# Designing a minibinder for a Chloroflexota DUF3303 protein

The target is a DUF3303 domain-containing protein from Chloroflexota.

Target sequence: MLHMVMLNHTSDNCPGVSIPIRDRVLTMFNTLEEVLSKHSCSLVGSWINKSSHVSFFLVEGPDAHAVDSLIVDFGLAVWNHAVIYPVMEFEQAVTGLPTG

Starting binder: GFTEEERSTIREFRVLSNYSLRRMSKGTEAQRARAEASYREALRDMARQPLSPRVRREIRRIAAELGVDLAKYLSPEDLALMYQ

A model of the two together, with the target as the first chain:
Amino acid sequence: MLHMVMLNHTSDNCPGVSIPIRDRVLTMFNTLEEVLSKHSCSLVGSWINKSSHVSFFLVEGPDAHAVDSLIVDFGLAVWNHAVIYPVMEFEQAVTGLPTG
Amino acid sequence: GFTEEERSTIREFRVLSNYSLRRMSKGTEAQRARAEASYREALRDMARQPLSPRVRREIRRIAAELGVDLAKYLSPEDLALMYQ
């Protein structure tokens, strides 16, 4: 199941200005495949809006609890507010509608 | 040795490059192309930072270690910055 993870941090708690936070991000990328596999998740895509300090991770995982555990294991909850949205492709949602 | 900030920059290059090389080696053609485009942009931004010649030399050494040809990804102008 697809989940859109939205992460938001304050400007003073940003990898662009904080070496300790940057090191956490680099450690996450260095261990990305191991931690994803540990939680039965895969990363479909990731994006950041630098000016709003918001990032998005599109994660394939068995349920929202696995995705939540993944976010915690990455240490992302230490410096971000996180929201997990179960999502589906729009084409898939439309196919379930009545034809006619 | 290197300052804390310089070590962070050097580590960032190594981690980013390893991550990007893995992403460019797998997935669909579109996924690999996006990974390459993202890597090109990250390298451009790095080259334009006010890095000391010693840091630039260490980055070039690590690029060689990882098999990354900077000339493949950087414009001639940005590549020239890496030799200052």

Every structure and binding outcome here comes from computation rather than experiment.

## Step 1: binder Ala42 to Phe

Q: Could this mutation cost the binder some of its grip on the target?

A: No, the predicted grip tightens, and Phe42 is kept. Position 42, in helix 2, makes no steady target contact before or after. However, binder Leu16 now rests against target Phe29, so the larger side chain may help indirectly by adjusting how helix 1 sits.

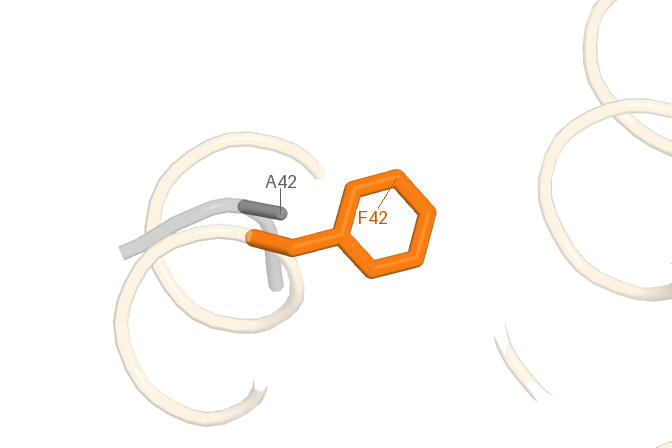
Ala42 to Phe, with the old side chain gray and the new one orange; target residues, blue in close-ups, are too distant to appear here. Dashes in these pictures mark polar contacts in a single prediction; the text counts only contacts that most of the models share.

## Step 2: binder Glu5 to Ile, Lys26 to Met

Q: Do these mutations make a better or a worse binder?

A: A worse binder, by prediction, so both are dropped. Two salt bridges disappear: binder Glu5 in helix 1 with target Arg22, and binder Lys26 in the following loop with target Glu33. Ile5 only grazes target Ile19, and Met26 finds no steady partner. Either lost charge pair could be responsible.

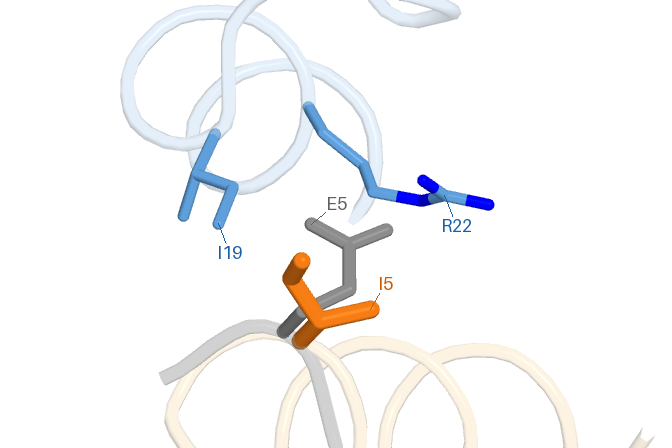
Glu5 to Ile, with target Ile19 and Arg22.

## Step 3: binder Val15 to Ser

Q: Is this mutation positive, negative or null for affinity?

A: Strongly negative, the prediction says. In helix 1, binder Val15 nestles against target Leu26, Phe29 and Asn30; with Ser, no reliable binding position emerges. A small polar side chain probably cannot cover this largely greasy patch. Val15 stays.

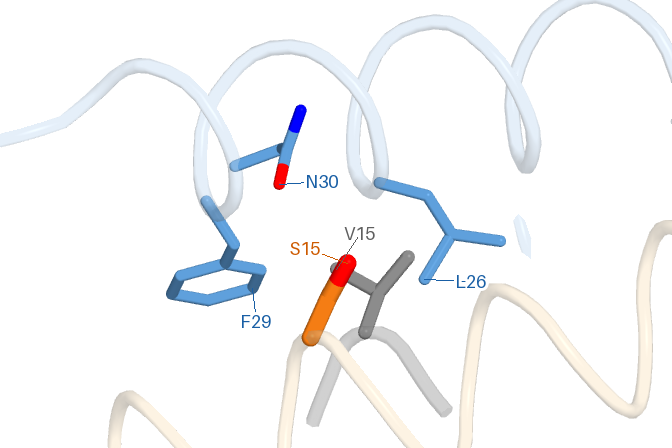
Val15 to Ser, with target Leu26, Phe29 and Asn30.

## Step 4: binder Leu16 to Gln

Q: Is this variant worth pursuing for binding?

A: No, it is predicted to bind far worse. Binder Leu16 lies against target Leu26 and Phe29, whereas the Gln variant cannot be placed with confidence. Burying a polar amide without hydrogen-bond partners is costly, which may explain the loss.

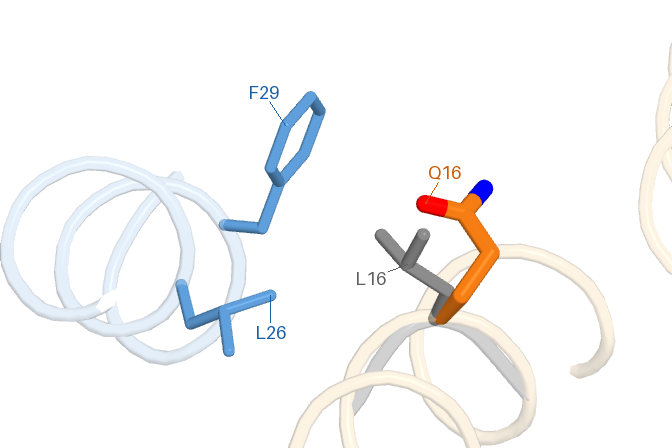
Leu16 to Gln, overlaid on the earlier design's pose, with target Leu26 and Phe29.

## Step 5: binder Leu16 to Met, Ser25 to Ala, Glu41 to Ser, Gln49 to Glu

Q: True or false: relative to the running best, these mutations would favor binding?

A: True, as modelled, and all four carry forward. Binder Met16, hydrophobic like Leu, keeps the contacts with target Leu26 and Phe29. Positions 25 (helix 1), 41 (helix 2) and 49 (a loop) have no steady target partner in either design. The contacts do not explain the gain or single out a mutation.

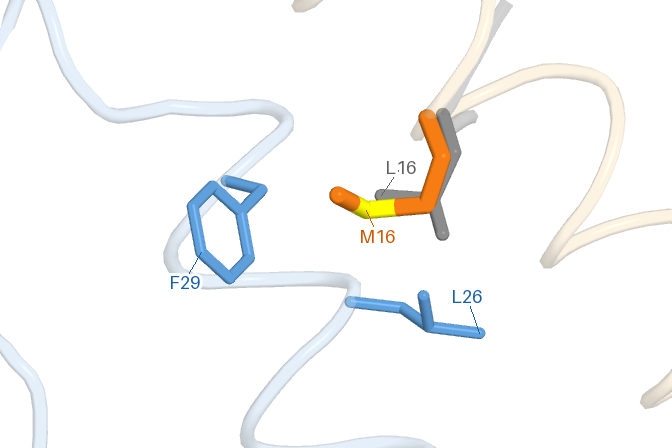
Leu16 to Met, with target Leu26 and Phe29.

## Step 6: binder Tyr19 to Phe

Q: Up, down or flat: where does this mutation send binding?

A: Down, in the prediction, so the running best is unchanged. Either ring at this helix 1 position sits against target Phe29 and Leu32. Only the hydroxyl is removed, and the contacts do not reveal why that matters here.

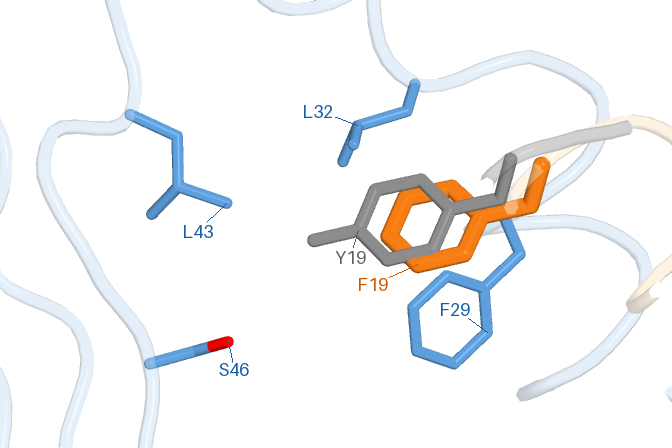
Tyr19 to Phe, with target Phe29, Leu32, Leu43 and Ser46.

## Step 7: binder Arg22 to Tyr, Lys26 to Gln

Q: Could this pair cost the binder some of its grip?

A: Yes, the predicted grip loosens sharply. In the running best, binder Arg22 in helix 1 brushes target Glu33, while binder Lys26 forms a salt bridge with it. The variant has no dependable placement, perhaps because both positive charges beside that acidic residue are gone.

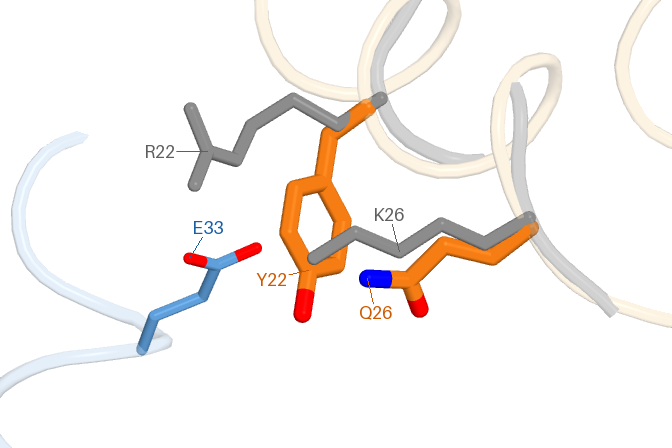
Arg22 to Tyr and Lys26 to Gln, overlaid on the earlier design's pose, with target Glu33.

## Step 8: binder Glu4 to Lys, Tyr19 to Trp, Arg22 to Glu

Q: Would you expect a better or a worse binder from these mutations?

A: A far worse binder, as computed. Binder Glu4, early in helix 1, had touched target Ile19, and binder Tyr19 had met target Phe29 and Leu32; now the docking is uncertain. The new Glu22 may repel target Glu33, or Trp may be too bulky, but these effects cannot be separated.

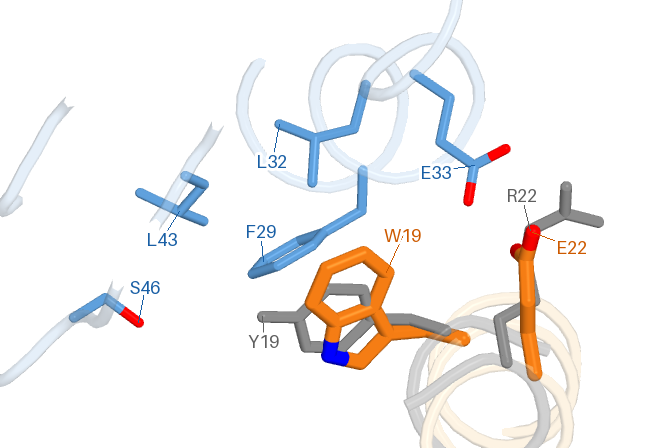
Tyr19 to Trp and Arg22 to Glu, with target Phe29, Leu32, Glu33, Leu43 and Ser46.

## Step 9: binder Glu12 to Val, Arg34 to Lys

Q: How would you rate this pair for affinity: positive, negative or null?

A: Positive, by prediction, and both join the running best. In helix 1, Val12 keeps Glu12's contact with target Leu26 and adds target Arg22, while position 34 in helix 2 still has no steady target contact. Valine plausibly suits the leucine and the arginine's hydrocarbon stem, though it is not tested alone.

Elsewhere, binder Ser8 gains contact with target Ile19. Binder Arg11 loses its hydrogen bonds to target Thr27 and the Asp23 backbone, and binder Val15 loses touch with target Phe29.

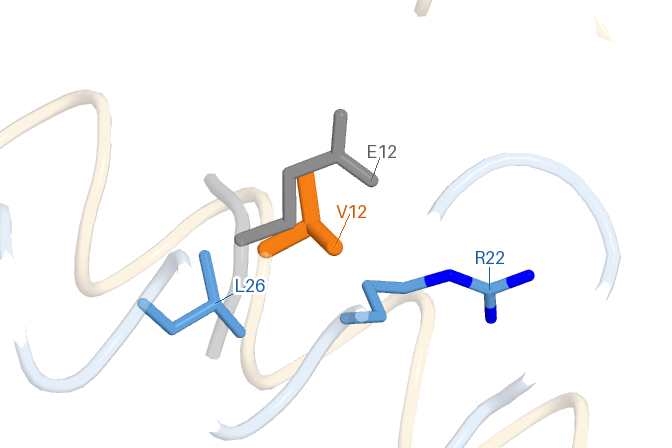
Glu12 to Val, with target Arg22 and Leu26.

## Step 10: binder Met16 to Leu, Lys26 to Arg, Ile59 to Leu

Q: Is this combination worth pursuing for binding?

A: Not for binding, which is predicted to be about the same, so the running best stands. Binder Leu16 meets target Phe29 as Met did, and binder Arg26 preserves the salt bridge to target Glu33. Position 59, in helix 3, makes no steady target contact. Similar chemistry appears to do similar work.

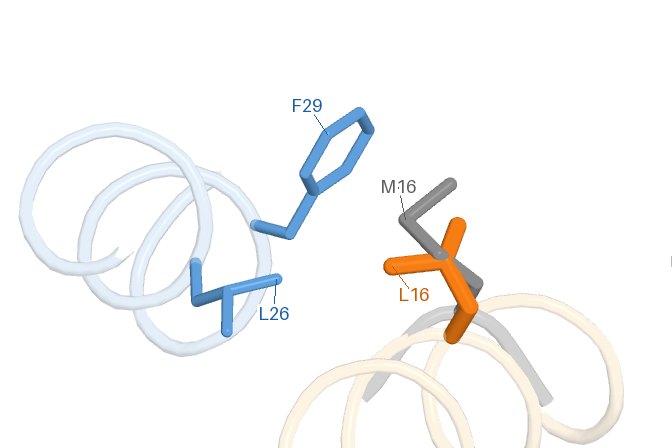
Met16 to Leu, with target Leu26 and Phe29.

## Step 11: binder Arg11 to Leu, Met16 to Ile, Tyr19 to Leu, Ser20 to Gly

Q: True or false: these helix 1 mutations would favor binding over the running best?

A: False; they are predicted to disfavor it heavily, and no convincing complex emerges. Leu11 cannot replace Arg11's salt bridge to target Asp23, and the side chains facing target Phe29 and Leu32 change shape. Binder Ser20 has no steady target partner, but glycine could destabilize the helix. Any of these may contribute.

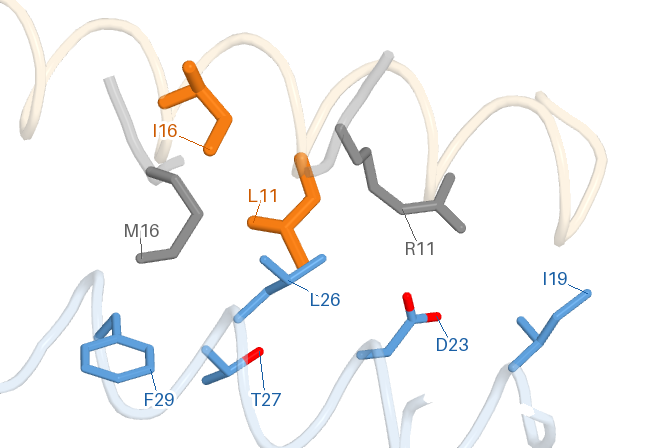
Arg11 to Leu and Met16 to Ile, with target Ile19, Asp23, Leu26, Thr27 and Phe29.

## Step 12: binder Glu5 to Val, Arg11 to Ala, Arg22 to Leu

Q: Does binding go up, go down or stay flat with this variant?

A: Far down, as modelled. In the running best, binder Glu5 pairs with target Arg22, and binder Arg11 with target Asp23. Binder Arg22 by now forms a salt bridge to target Glu33 and a hydrogen bond to the backbone of target Phe29. Nonpolar side chains can make none of these links, which probably explains why the variant has no reliable placement.

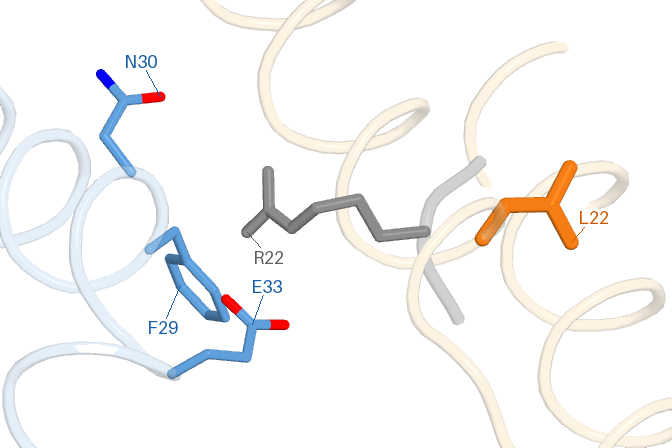
Arg22 to Leu, overlaid on the earlier design's pose, with target Phe29, Asn30 and Glu33.

## Step 13: binder Met16 to Phe, Arg22 to Lys

Q: Could these mutations cost the binder some of its hold?

A: Yes, the modelled hold weakens greatly. Binder Phe16 loses Met's contact with target Phe29, and binder Lys22 retains neither of arginine's links, to target Glu33 or the Phe29 backbone. The rigid ring may fit poorly, or lysine, although positive, may lack arginine's reach and hydrogen-bonding geometry.

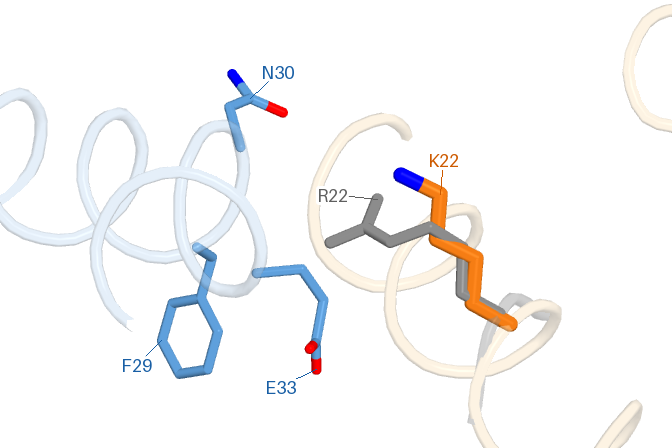
Arg22 to Lys, with target Phe29, Asn30 and Glu33.

## Step 14: binder Ser8 to His, Met16 to Phe, Arg22 to His

Q: Can you judge whether this makes a better or a worse binder?

A: A much worse binder is predicted, with no trustworthy docking. In helix 1, binder Ser8 fits against target Ile19 and hydrogen-bonds to target Arg22, where histidine may be crowded. The other two mutations could equally be responsible, since they replace the binder's partners for target Phe29 and Glu33.

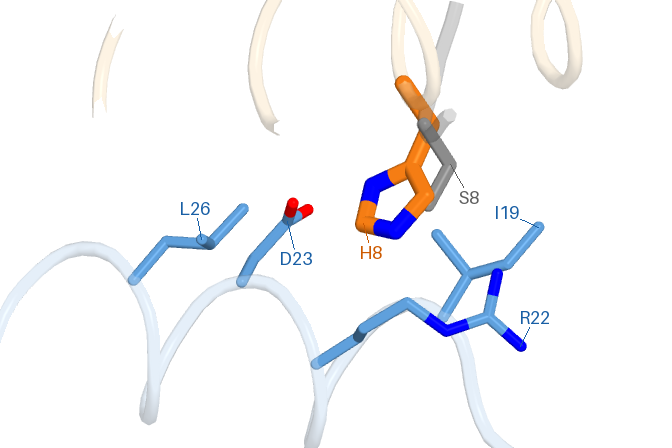
Ser8 to His, with target Ile19, Arg22, Asp23 and Leu26.

## Step 15: binder Tyr19 to Phe, Lys26 to Asn, Ile59 to Leu

Q: Are these mutations positive, negative or null for affinity?

A: Positive, as computed, and all three carry forward. Binder Phe19 keeps the contacts with target Phe29 and Leu32, Asn26 gives up the salt bridge to target Glu33, and Leu59 has no steady target partner. These contacts do not explain the gain. Tyr19 to Phe alone was unfavorable in step 6, so its effect may depend on context or be outweighed here. Binder Arg22 still pairs with target Glu33, perhaps making Lys26 dispensable.

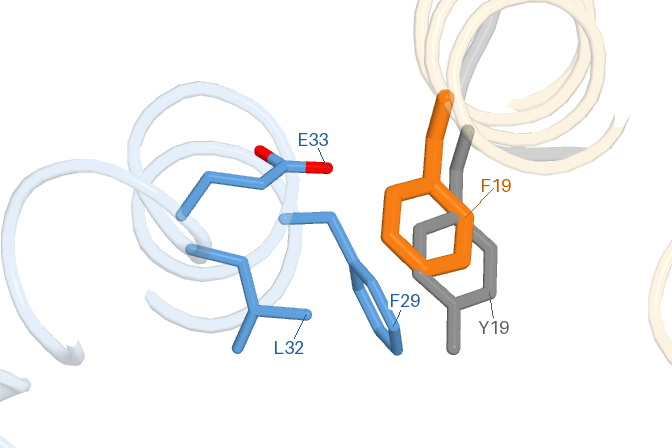
Tyr19 to Phe, with target Phe29, Leu32 and Glu33.

## Step 16: binder Glu4 to Asp, Glu5 to Asp, Arg11 to Phe, Arg22 to Lys

Q: Is this variant worth taking further for binding?

A: No, predicted binding is far worse, and its position on the target is uncertain. The shorter acids may fall short of target Ile19 and Arg22, and Phe11 cannot form a salt bridge with target Asp23. Binder Lys22 may also miss target Glu33, as in step 13. No single cause is isolated.

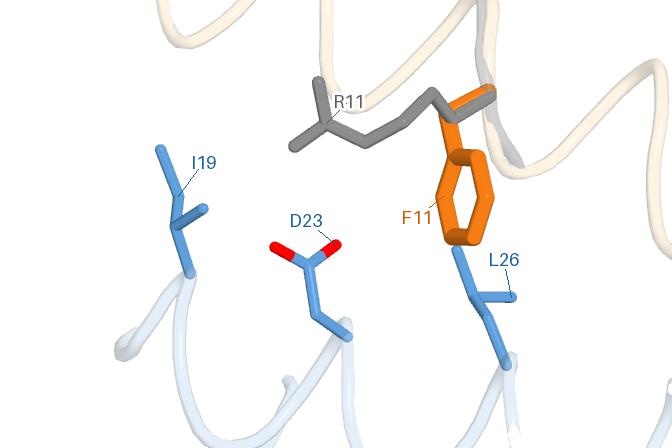
Arg11 to Phe, overlaid on the earlier design's pose, with target Ile19, Asp23 and Leu26.

## Step 17: binder Glu4 to Leu, Phe19 to Ile, Arg22 to His

Q: True or false: compared with the running best, these mutations would favor binding?

A: False; they strongly disfavor predicted binding, leaving no credible placement. Leu4 alters a side chain touching target Ile19, while binder position 19 loses its ring against target Phe29 and Leu32. Histidine, shorter than arginine and mostly neutral, is probably a poor partner for target Glu33. Each mutation's share is unknown.

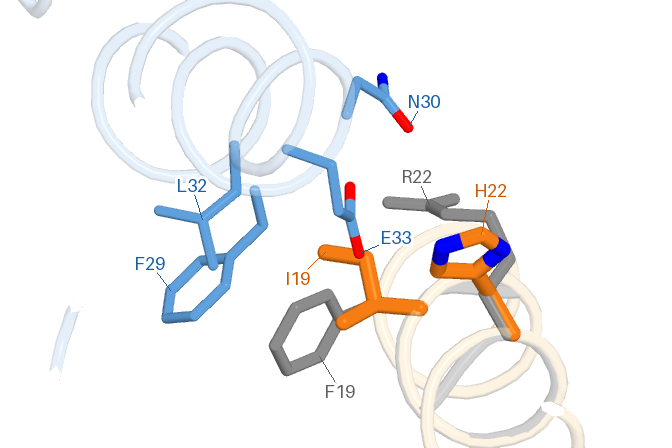
Phe19 to Ile and Arg22 to His, overlaid on the earlier design's pose, with target Phe29, Asn30, Leu32 and Glu33.

## What this target wants from a binder

The overall best design comes from step 15 and also carries the mutations of steps 1, 5 and 9. It is predicted to bind far better than the start, with a confidently modelled interface.

Final binder: GFTEEERSTIRVFRVMSNFSLRRMANGTEAQRAKAEASYRSFLRDMAREPLSPRVRRELRRIAAELGVDLAKYLSPEDLALMYQ

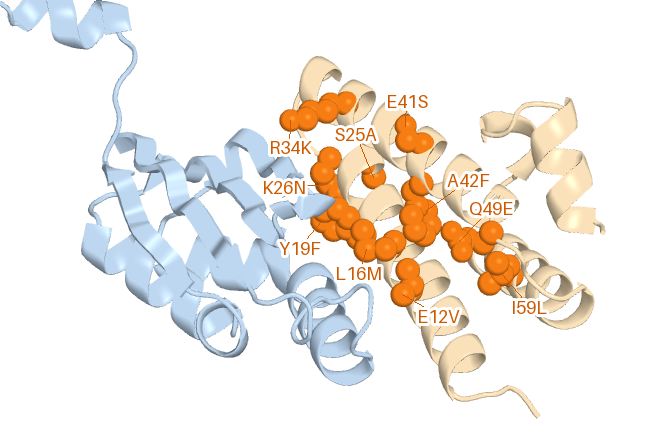
The final complex, with the target pale blue, the binder pale orange and side chains that differ from the start as orange spheres.

The predictions favor an interface carried by binder helix 1, with a hydrophobic middle. Val12 and Val15 cover target Leu26, Met16 (or the comparable Leu) meets target Phe29, and Phe or Tyr at position 19 lies against target Phe29 and Leu32.

They also favor polar partners on both flanks. At one end, binder Glu4 and the small Ser8 touch target Ile19, binder Glu5 and Ser8 engage target Arg22, and binder Arg11 pairs with target Asp23. At the other, binder Arg22 holds target Glu33 and the Phe29 backbone. With that in place, binder position 26 need not be charged.

The clearest changes to avoid are polar ones in the binder's hydrophobic middle: Ser15 and Gln16 each sharply reduce predicted binding on their own. Every variant that replaces binder Arg11 or Arg22, puts Phe or Ile at 16, or puts Trp, Leu or Ile at 19 also fares far worse, although those mutations always come with others, so their individual costs remain uncertain.